This site on NADP oxidoreductase is made mostly of loops, where glycines and exposed backbone groups lie among a few nonpolar side chains and several arginines. A binder has to cover the nonpolar patches while finding partners for the polar groups it hides from water. All structures and binding outcomes here come from computation, and none has been checked by experiment.

The target sequence is: MRIGIVGAGHIGGTAAKLFVGAGHQVTVSNSRGPESLASLVASLGPKARAAIPPEAIRFGDVVLLAVPWRRKEELPAADLFTGKIAIDAMNAYSAVGRVEDLGEGTSSEEVAKRMPKARLVKAFNTMGWKTLETGSRPKGEDRLAIFLAGDDREAKSVVAKLIEEIGFAAIDTGSLREGGRRQQPGSPIYGRPLTAPQARDILR

The first working design is a helical minibinder of 77 residues: MSDYRARLRAILARVLRRFEERLARALASGNRSRAARIRRAARDFAFEVENMDPEQLEEFANEFTDDSLQDIMDQVR

Folding the sequences together gives this model.
Amino acid sequence: MRIGIVGAGHIGGTAAKLFVGAGHQVTVSNSRGPESLASLVASLGPKARAAIPPEAIRFGDVVLLAVPWRRKEELPAADLFTGKIAIDAMNAYSAVGRVEDLGEGTSSEEVAKRMPKARLVKAFNTMGWKTLETGSRPKGEDRLAIFLAGDDREAKSVVAKLIEEIGFAAIDTGSLREGGRRQQPGSPIYGRPLTAPQARDILR
Amino acid sequence: MSDYRARLRAILARVLRRFEERLARALASGNRSRAARIRRAARDFAFEVENMDPEQLEEFANEFTDDSLQDIMDQVR
Repeated sequence: MRIGIVGAGHIGGTAAKLFVGAGHQVTVSNSRGPESLASLVASLGPKARAAIPPEAIRFGDVVLLAVPWRRKEELPAADLFTGKIAIDAMNAYSAVGRVEDLGEGTSSEEVAKRMPKARLVKAFNTMGWKTLETGSRPKGEDRLAIFLAGDDREAKSVVAKLIEEIGFAAIDTGSLREGGRRQQPGSPIYGRPLTAPQARDILR
Repeated sequence: MSDYRARLRAILARVLRRFEERLARALASGNRSRAARIRRAARDFAFEVENMDPEQLEEFANEFTDDSLQDIMDQVR
């Protein structure tokens, strides 16, 4: 599968490594330009390349969004996301240590407004990059959970398969609104390495 | 490379110390609900910082003030 990554910091770079390791082709991007990613791309090998963000989005069948939340308005034009599965891995911090007041809404609903023709799935936002980097486990073991939420069943199925391919257990938390809220900072599943049984127990 | 790492370490120590002080006061007053909220806030802060990129960390270290510390603490109700 072709995977575009917008934001190649800790989460985006680690996800790129895992997706390449699972046999996917990956284009990484950031705001500084592709030359700034030369070392990352070299470490990932021949299935990875760097590009500017619009090119990474055009490349991807799936696009992972791992930029700082407060910079979501700097994402490329909304029409580039038309028909794309977009993974929202962001957390709604307005500043360090300060969670944005979203009122009755959710962070992923705000992203969805920015790209109304995208097939948005919230995932990868609750796990630390070090746990993501080292936490992969073989099929049949108690895998660590990566949560997903969204309103598009087929898009969720694709994202769930990607999560399983990189050695994690995919746990669906529900709709984009209600399921996404369950993943936000302050929730019981946020910021914790949880096995699938542990996660299911908490979500019950 | 700038000196921001030393400043960042000092900032993080200040924030964590303030969470510990607030936790101690909540426990001493028997307010278990507030103690739980403080523990969660401290954990979530550490998680956020762990996942920040160097550029974000440098920006945070350069912009941090006493008001920043108070704003972080005011998130815990």

The mutant Phe47Tyr/Asp53Met gives a large predicted loss. In the working design, Phe47 on helix 2 lies against the target's Thr126, Met127, Gly128, Tyr190 and Gly191, while the binder's loop residue Asp53 hydrogen-bonds to the backbone of target His10. The mutant cannot be placed reliably, so an ill-fitting hydroxyl and a lost hydrogen bond are only possible causes.

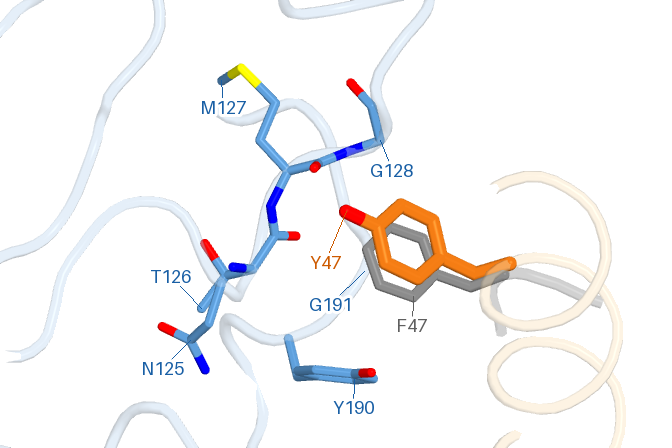
Phe47Tyr overlaid on the earlier pose near target Met127, Gly128 and Tyr190, with the old side chain gray, the new one orange and target residues blue. Throughout, dashed lines are the polar contacts of just the one model drawn; the text follows the consensus of the predictions, so the two can differ.

Arg43Lys/Glu59Lys is strongly disfavored by the calculation. Binder position 43, which starts near target Arg192, stays positive, and Glu59 on helix 3 gives up the charge behind its salt bridge to target Arg71. No dependable binding mode emerges, but repulsion between the new Lys59 and that arginine is a plausible reason.

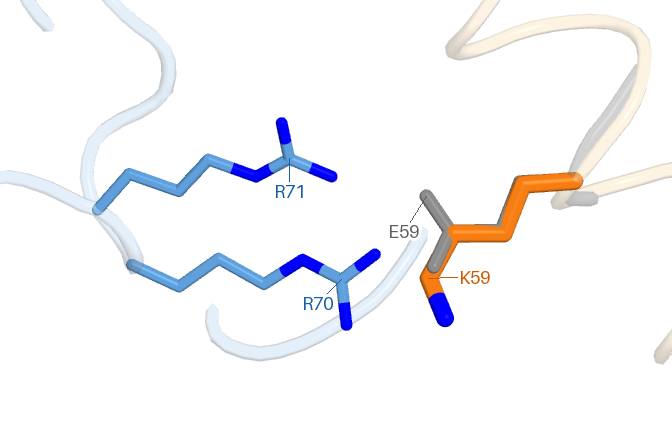
Glu59Lys superimposed on the earlier pose, beside target Arg70 and Arg71.

With Glu48Asp/Glu59Phe, predicted binding is sharply reduced. Glu48 on helix 2 rests on target Tyr93 and Val96 and hydrogen-bonds to the backbone of Gly97. Aspartate may be too short to do the same, and phenylalanine cannot keep Glu59's salt bridge, though the mutant's placement is too uncertain to test either idea.

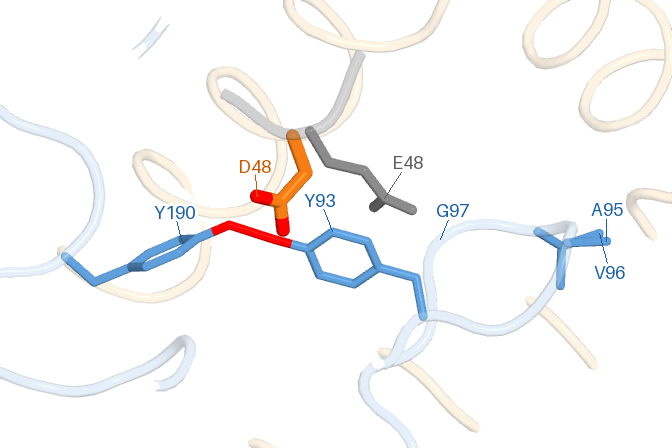
Glu48Asp with target Tyr93, Val96 and Gly97.

Arg40Ile/Asp53Leu is predicted to be very harmful. The swaps replace a helix 2 arginine that touches target Gly186 and the aspartate that bonds to target His10. Nonpolar side chains may suit these backbone-rich spots poorly, but there is no trustworthy model of the new contacts.

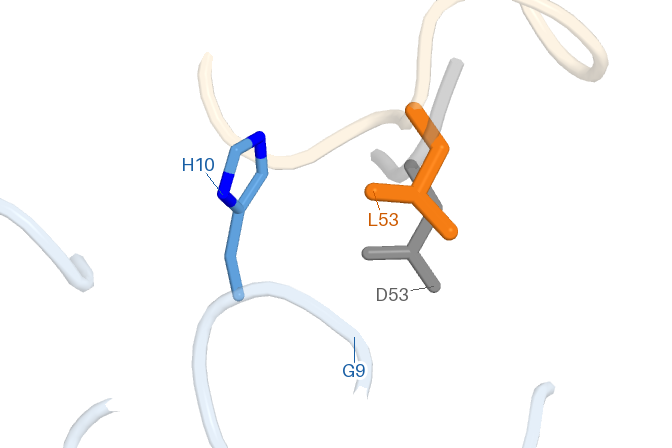
Asp53Leu next to target Gly9 and His10.

Glu48Phe/Asn51Gln brings a predicted gain and becomes the working design. Phe48 gives up the hydrogen bond to target Gly97 but lays its ring against Tyr93, Val96 and Gly97, a patch that probably prefers an aromatic group to a charge. Gln51, like the asparagine, touches target Gly128 and bonds to the backbone of Trp129. Elsewhere, binder Phe64 and Ser68 reach target Val96 as binder Met52 leaves it. Neither swap can be credited alone.

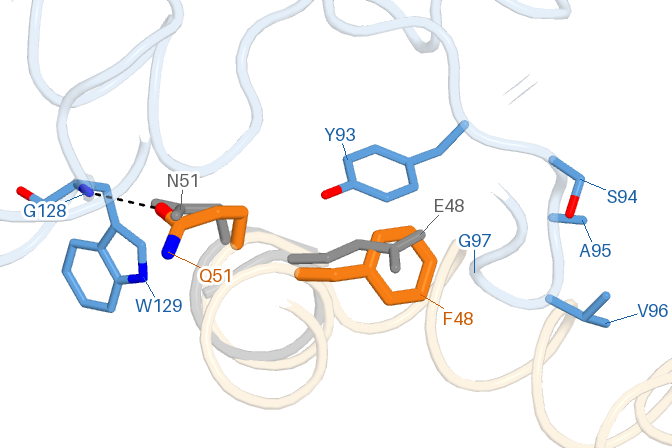
Glu48Phe/Asn51Gln among target Tyr93, Val96, Gly97, Gly128 and Trp129.

For Ile72Tyr/Gln75Trp, both on helix 4, the predicted effect is strongly negative. Tyr72 keeps the contact with target Gly97 and adds Arg98. Trp75 touches target Val99 but lacks the glutamine's hydrogen bond to its backbone, and binder Ser68 comes away from target Val96. The added bulk apparently fails to repay these losses.

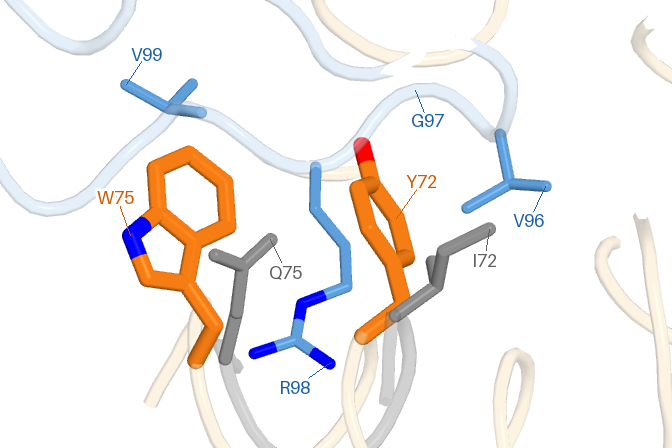
Ile72Tyr/Gln75Trp along the target stretch from Val96 to Val99.

Glu55Asp/Phe60Ile reduces predicted binding. On helix 3, the shorter Asp55 loses the salt bridge to target Arg32, and Ile60 only grazes target Ala95 and Val96, whereas the phenylalanine sits firmly on Val96. Either change could contribute.

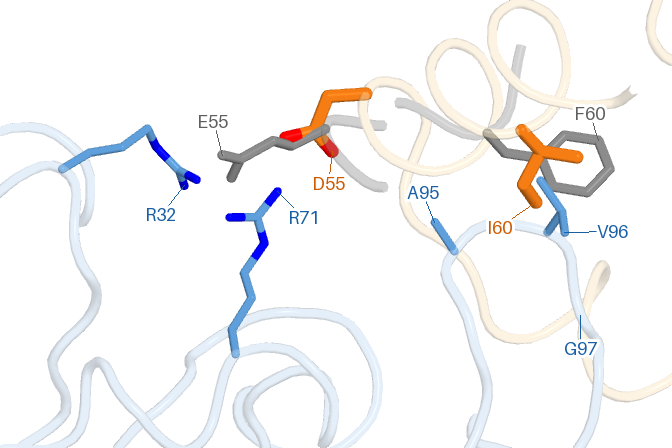
Glu55Asp/Phe60Ile with target Arg32, Arg71, Ala95 and Val96.

The calculation heavily disfavors Phe47Tyr/Phe64Arg. Arginine puts a charge at a binder loop position that covers target Val96, and tyrosine again adds a hydroxyl to the ring lodged by target Met127 and Tyr190. Both mutants carrying Tyr47 lack a reliable pose, which casts suspicion on the hydroxyl without isolating it.

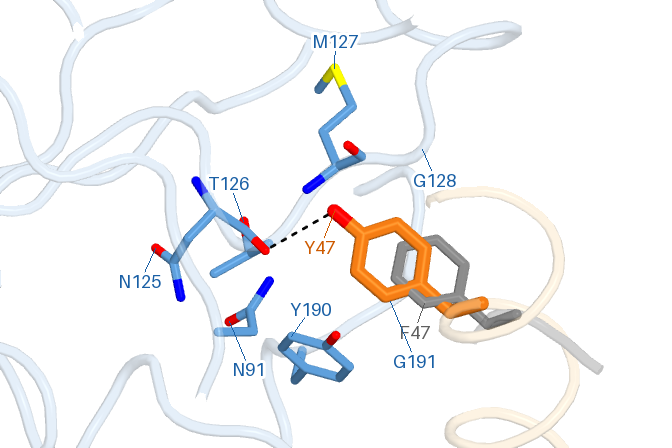
Phe47Tyr surrounded by target Asn125, Met127, Gly128 and Tyr190.

Predicted binding is improved by Arg43His/Met52Gln, and both swaps are carried forward. Arg43 holds a positive charge near target Arg192, whereas the largely neutral His43 nestles against target Gly191 and hydrogen-bonds to its backbone. Gln52 loses the methionine's main-chain bond to target His10, but binder Asp53 now engages that residue. Trading repulsion for a hydrogen bond is a likely source of the gain.

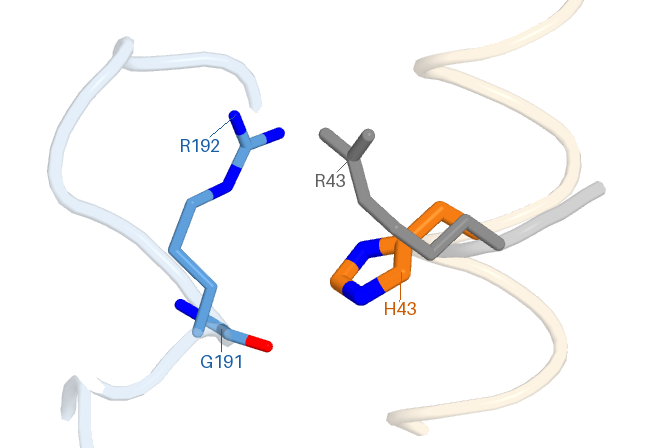
Arg43His beside target Gly191 and Arg192.

Phe45Pro/Phe60Asp produces a steep predicted loss. In the working design, Phe45 skims target Val96 and Gly97, and Phe60 leans on Val96. The mutant has no credible docked structure; proline may disrupt helix 2, and aspartate is a poor chemical partner for valine.

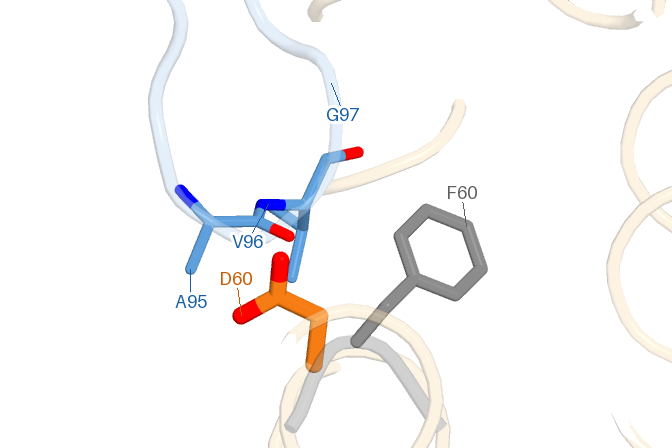
Phe60Asp overlaid on the earlier pose, near target Ala95, Val96 and Gly97.

Asp53Gly/Glu55Ala leaves predicted binding essentially unchanged and is not adopted. The hydrogen bond to target His10 and the salt bridge to target Arg32 both disappear, so neither seems essential in this design. The earlier losses involving binder positions 53 and 55 may therefore reflect the particular replacements or their companion swaps.

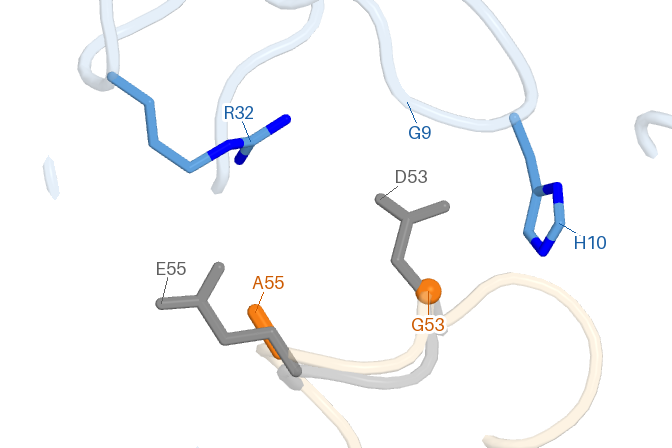
Asp53Gly/Glu55Ala with target Gly9, His10 and Arg32.

His43Arg/Gln75Glu has a negative predicted effect. Restoring arginine removes the bond to target Gly191 and returns a like charge to the vicinity of Arg192. Glu75 still bonds to the backbone of target Val99 but no longer lies against Arg98. The result fits a preference for histidine at 43, although the glutamate may share the blame.

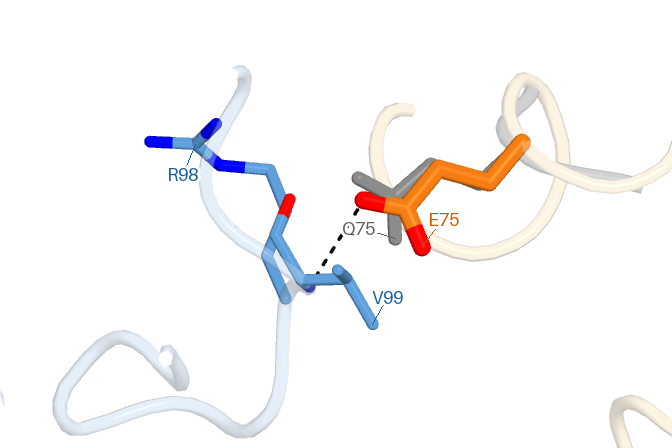
Gln75Glu next to target Arg98 and Val99.

Under Arg40Tyr/Gln51Val, predicted binding is greatly reduced. In the working design, Arg40 bonds to the backbone of target Ser187 and touches Pro188 and Arg192, while Tyr40 merely brushes Arg192. Val51 has no side-chain amide to bond with target Trp129. Losing these holds on the target backbone probably explains the drop.

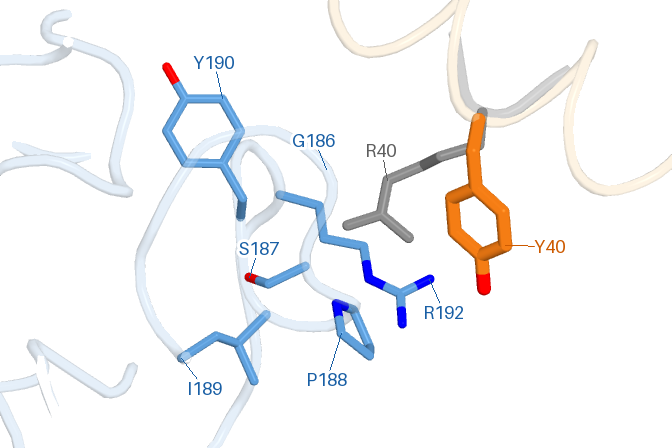
Arg40Tyr by target Gly186, Ser187, Pro188 and Arg192.

Phe45Tyr/Phe60Leu is predicted to be helpful and becomes the working design. Tyr45 turns a glancing contact into a hydrogen bond with the backbone of target Val96 and settles onto Gly97. Leu60 touches target Val96 more lightly than the phenylalanine, and binder Ile72 shifts from target Gly97 to Arg98. The new hydrogen bond is the more evident explanation, but the swaps are not tested separately.

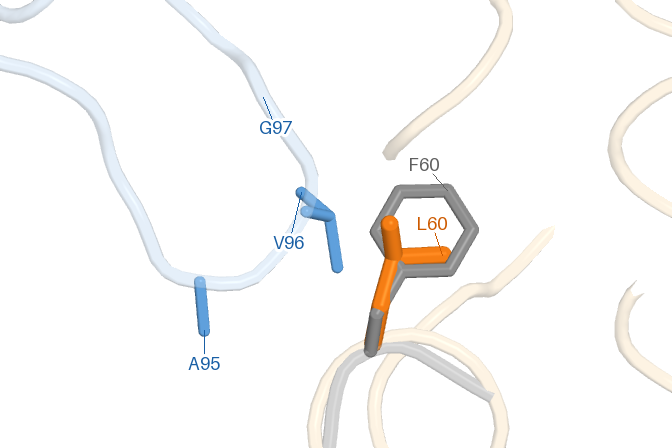
Phe60Leu near target Ala95, Val96 and Gly97.

Arg18Ala/Ser33Ala is predicted to be harmless but brings no clear gain. These positions on helices 1 and 2 make no lasting target contact before or after. Binder Gln75 slips off target Arg98 at little apparent cost, and the working design stays as it is.

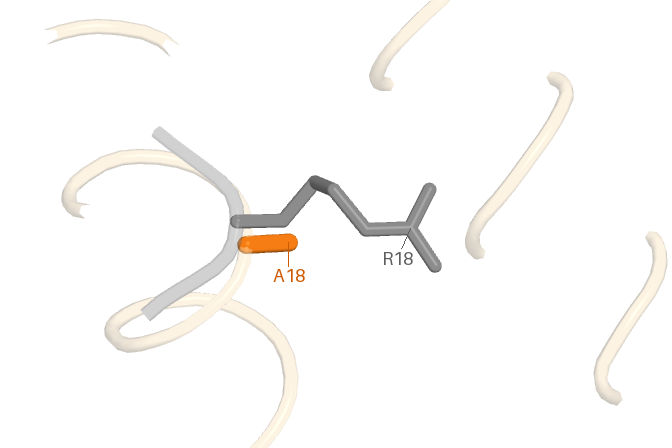
Arg18Ala, with no target residue near enough to draw.

The predicted effect of Ser2Pro/Glu58Gln is about neutral, and the swaps are not kept. Neither position, on helices 1 and 3, engages the target in either form. Proline is probably tolerated because it falls at the very start of a helix.

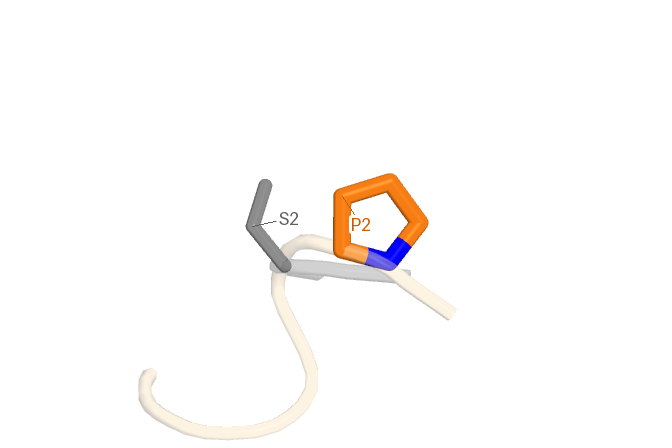
Ser2Pro, with no target residue within drawing range.

Asp53Thr/Ser68Ala makes little difference to predicted binding and is set aside. Thr53 only skims target Gly9 and His10, but the main chain of binder Gln52 picks up a bond to His10, perhaps compensating for the aspartate's. Ala68 touches target Val96 as serine does, suggesting that the hydroxyl is dispensable.

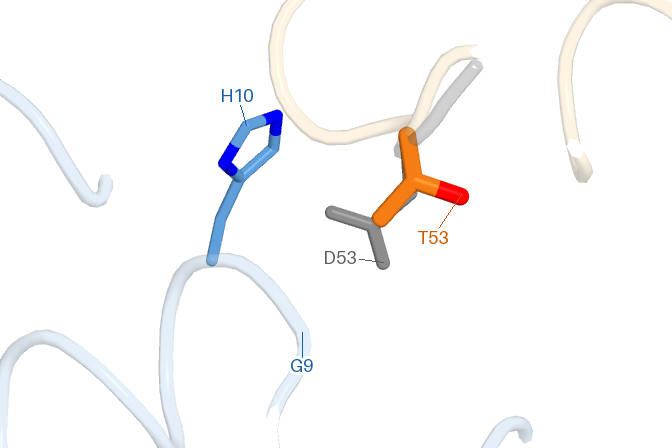
Asp53Thr beside target Gly9 and His10.

The best design overall carries Arg43His/Phe45Tyr/Glu48Phe/Asn51Gln/Met52Gln/Phe60Leu. Its interface is modelled with confidence, and its predicted binding is greatly improved over the start.

Its sequence is: MSDYRARLRAILARVLRRFEERLARALASGNRSRAARIRRAAHDYAFFVEQQDPEQLEELANEFTDDSLQDIMDQVR

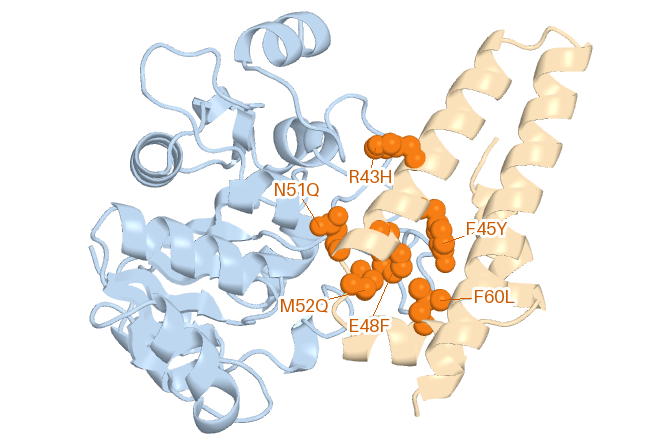
The whole final complex, with the target pale blue, the binder pale orange and side chains that differ from the start as orange spheres.

The predictions favor a binder whose helix 2 combines aromatic packing with hydrogen bonds to the target's backbone. Phenylalanine suits position 47, against target Met127, Gly128, Tyr190 and Gly191, and position 48, against target Tyr93, Val96 and Gly97. Around them, binder Arg40, His43, Asp44, Tyr45 and Gln51 bond to the backbone of target Ser187, Gly191, Gly186, Val96 and Trp129, respectively. Binder Gln75 does the same at target Val99, binder Phe64 covers target Val96, and binder Glu59 pairs with target Arg70. Binder positions 53, 55 and 68 appear more forgiving, accepting certain small side chains, and leucine is accommodated at 60.

Since the swaps come in pairs, the warnings are inferences. The calculation disfavors mutants with positive charge at 43 or 59, charged residues at 60 or 64, tyrosine at 47, proline within helix 2, large nonpolar residues at 53, bulky aromatics at 72 and 75, or replacements that give up the backbone hydrogen bonds made from 40 and 51.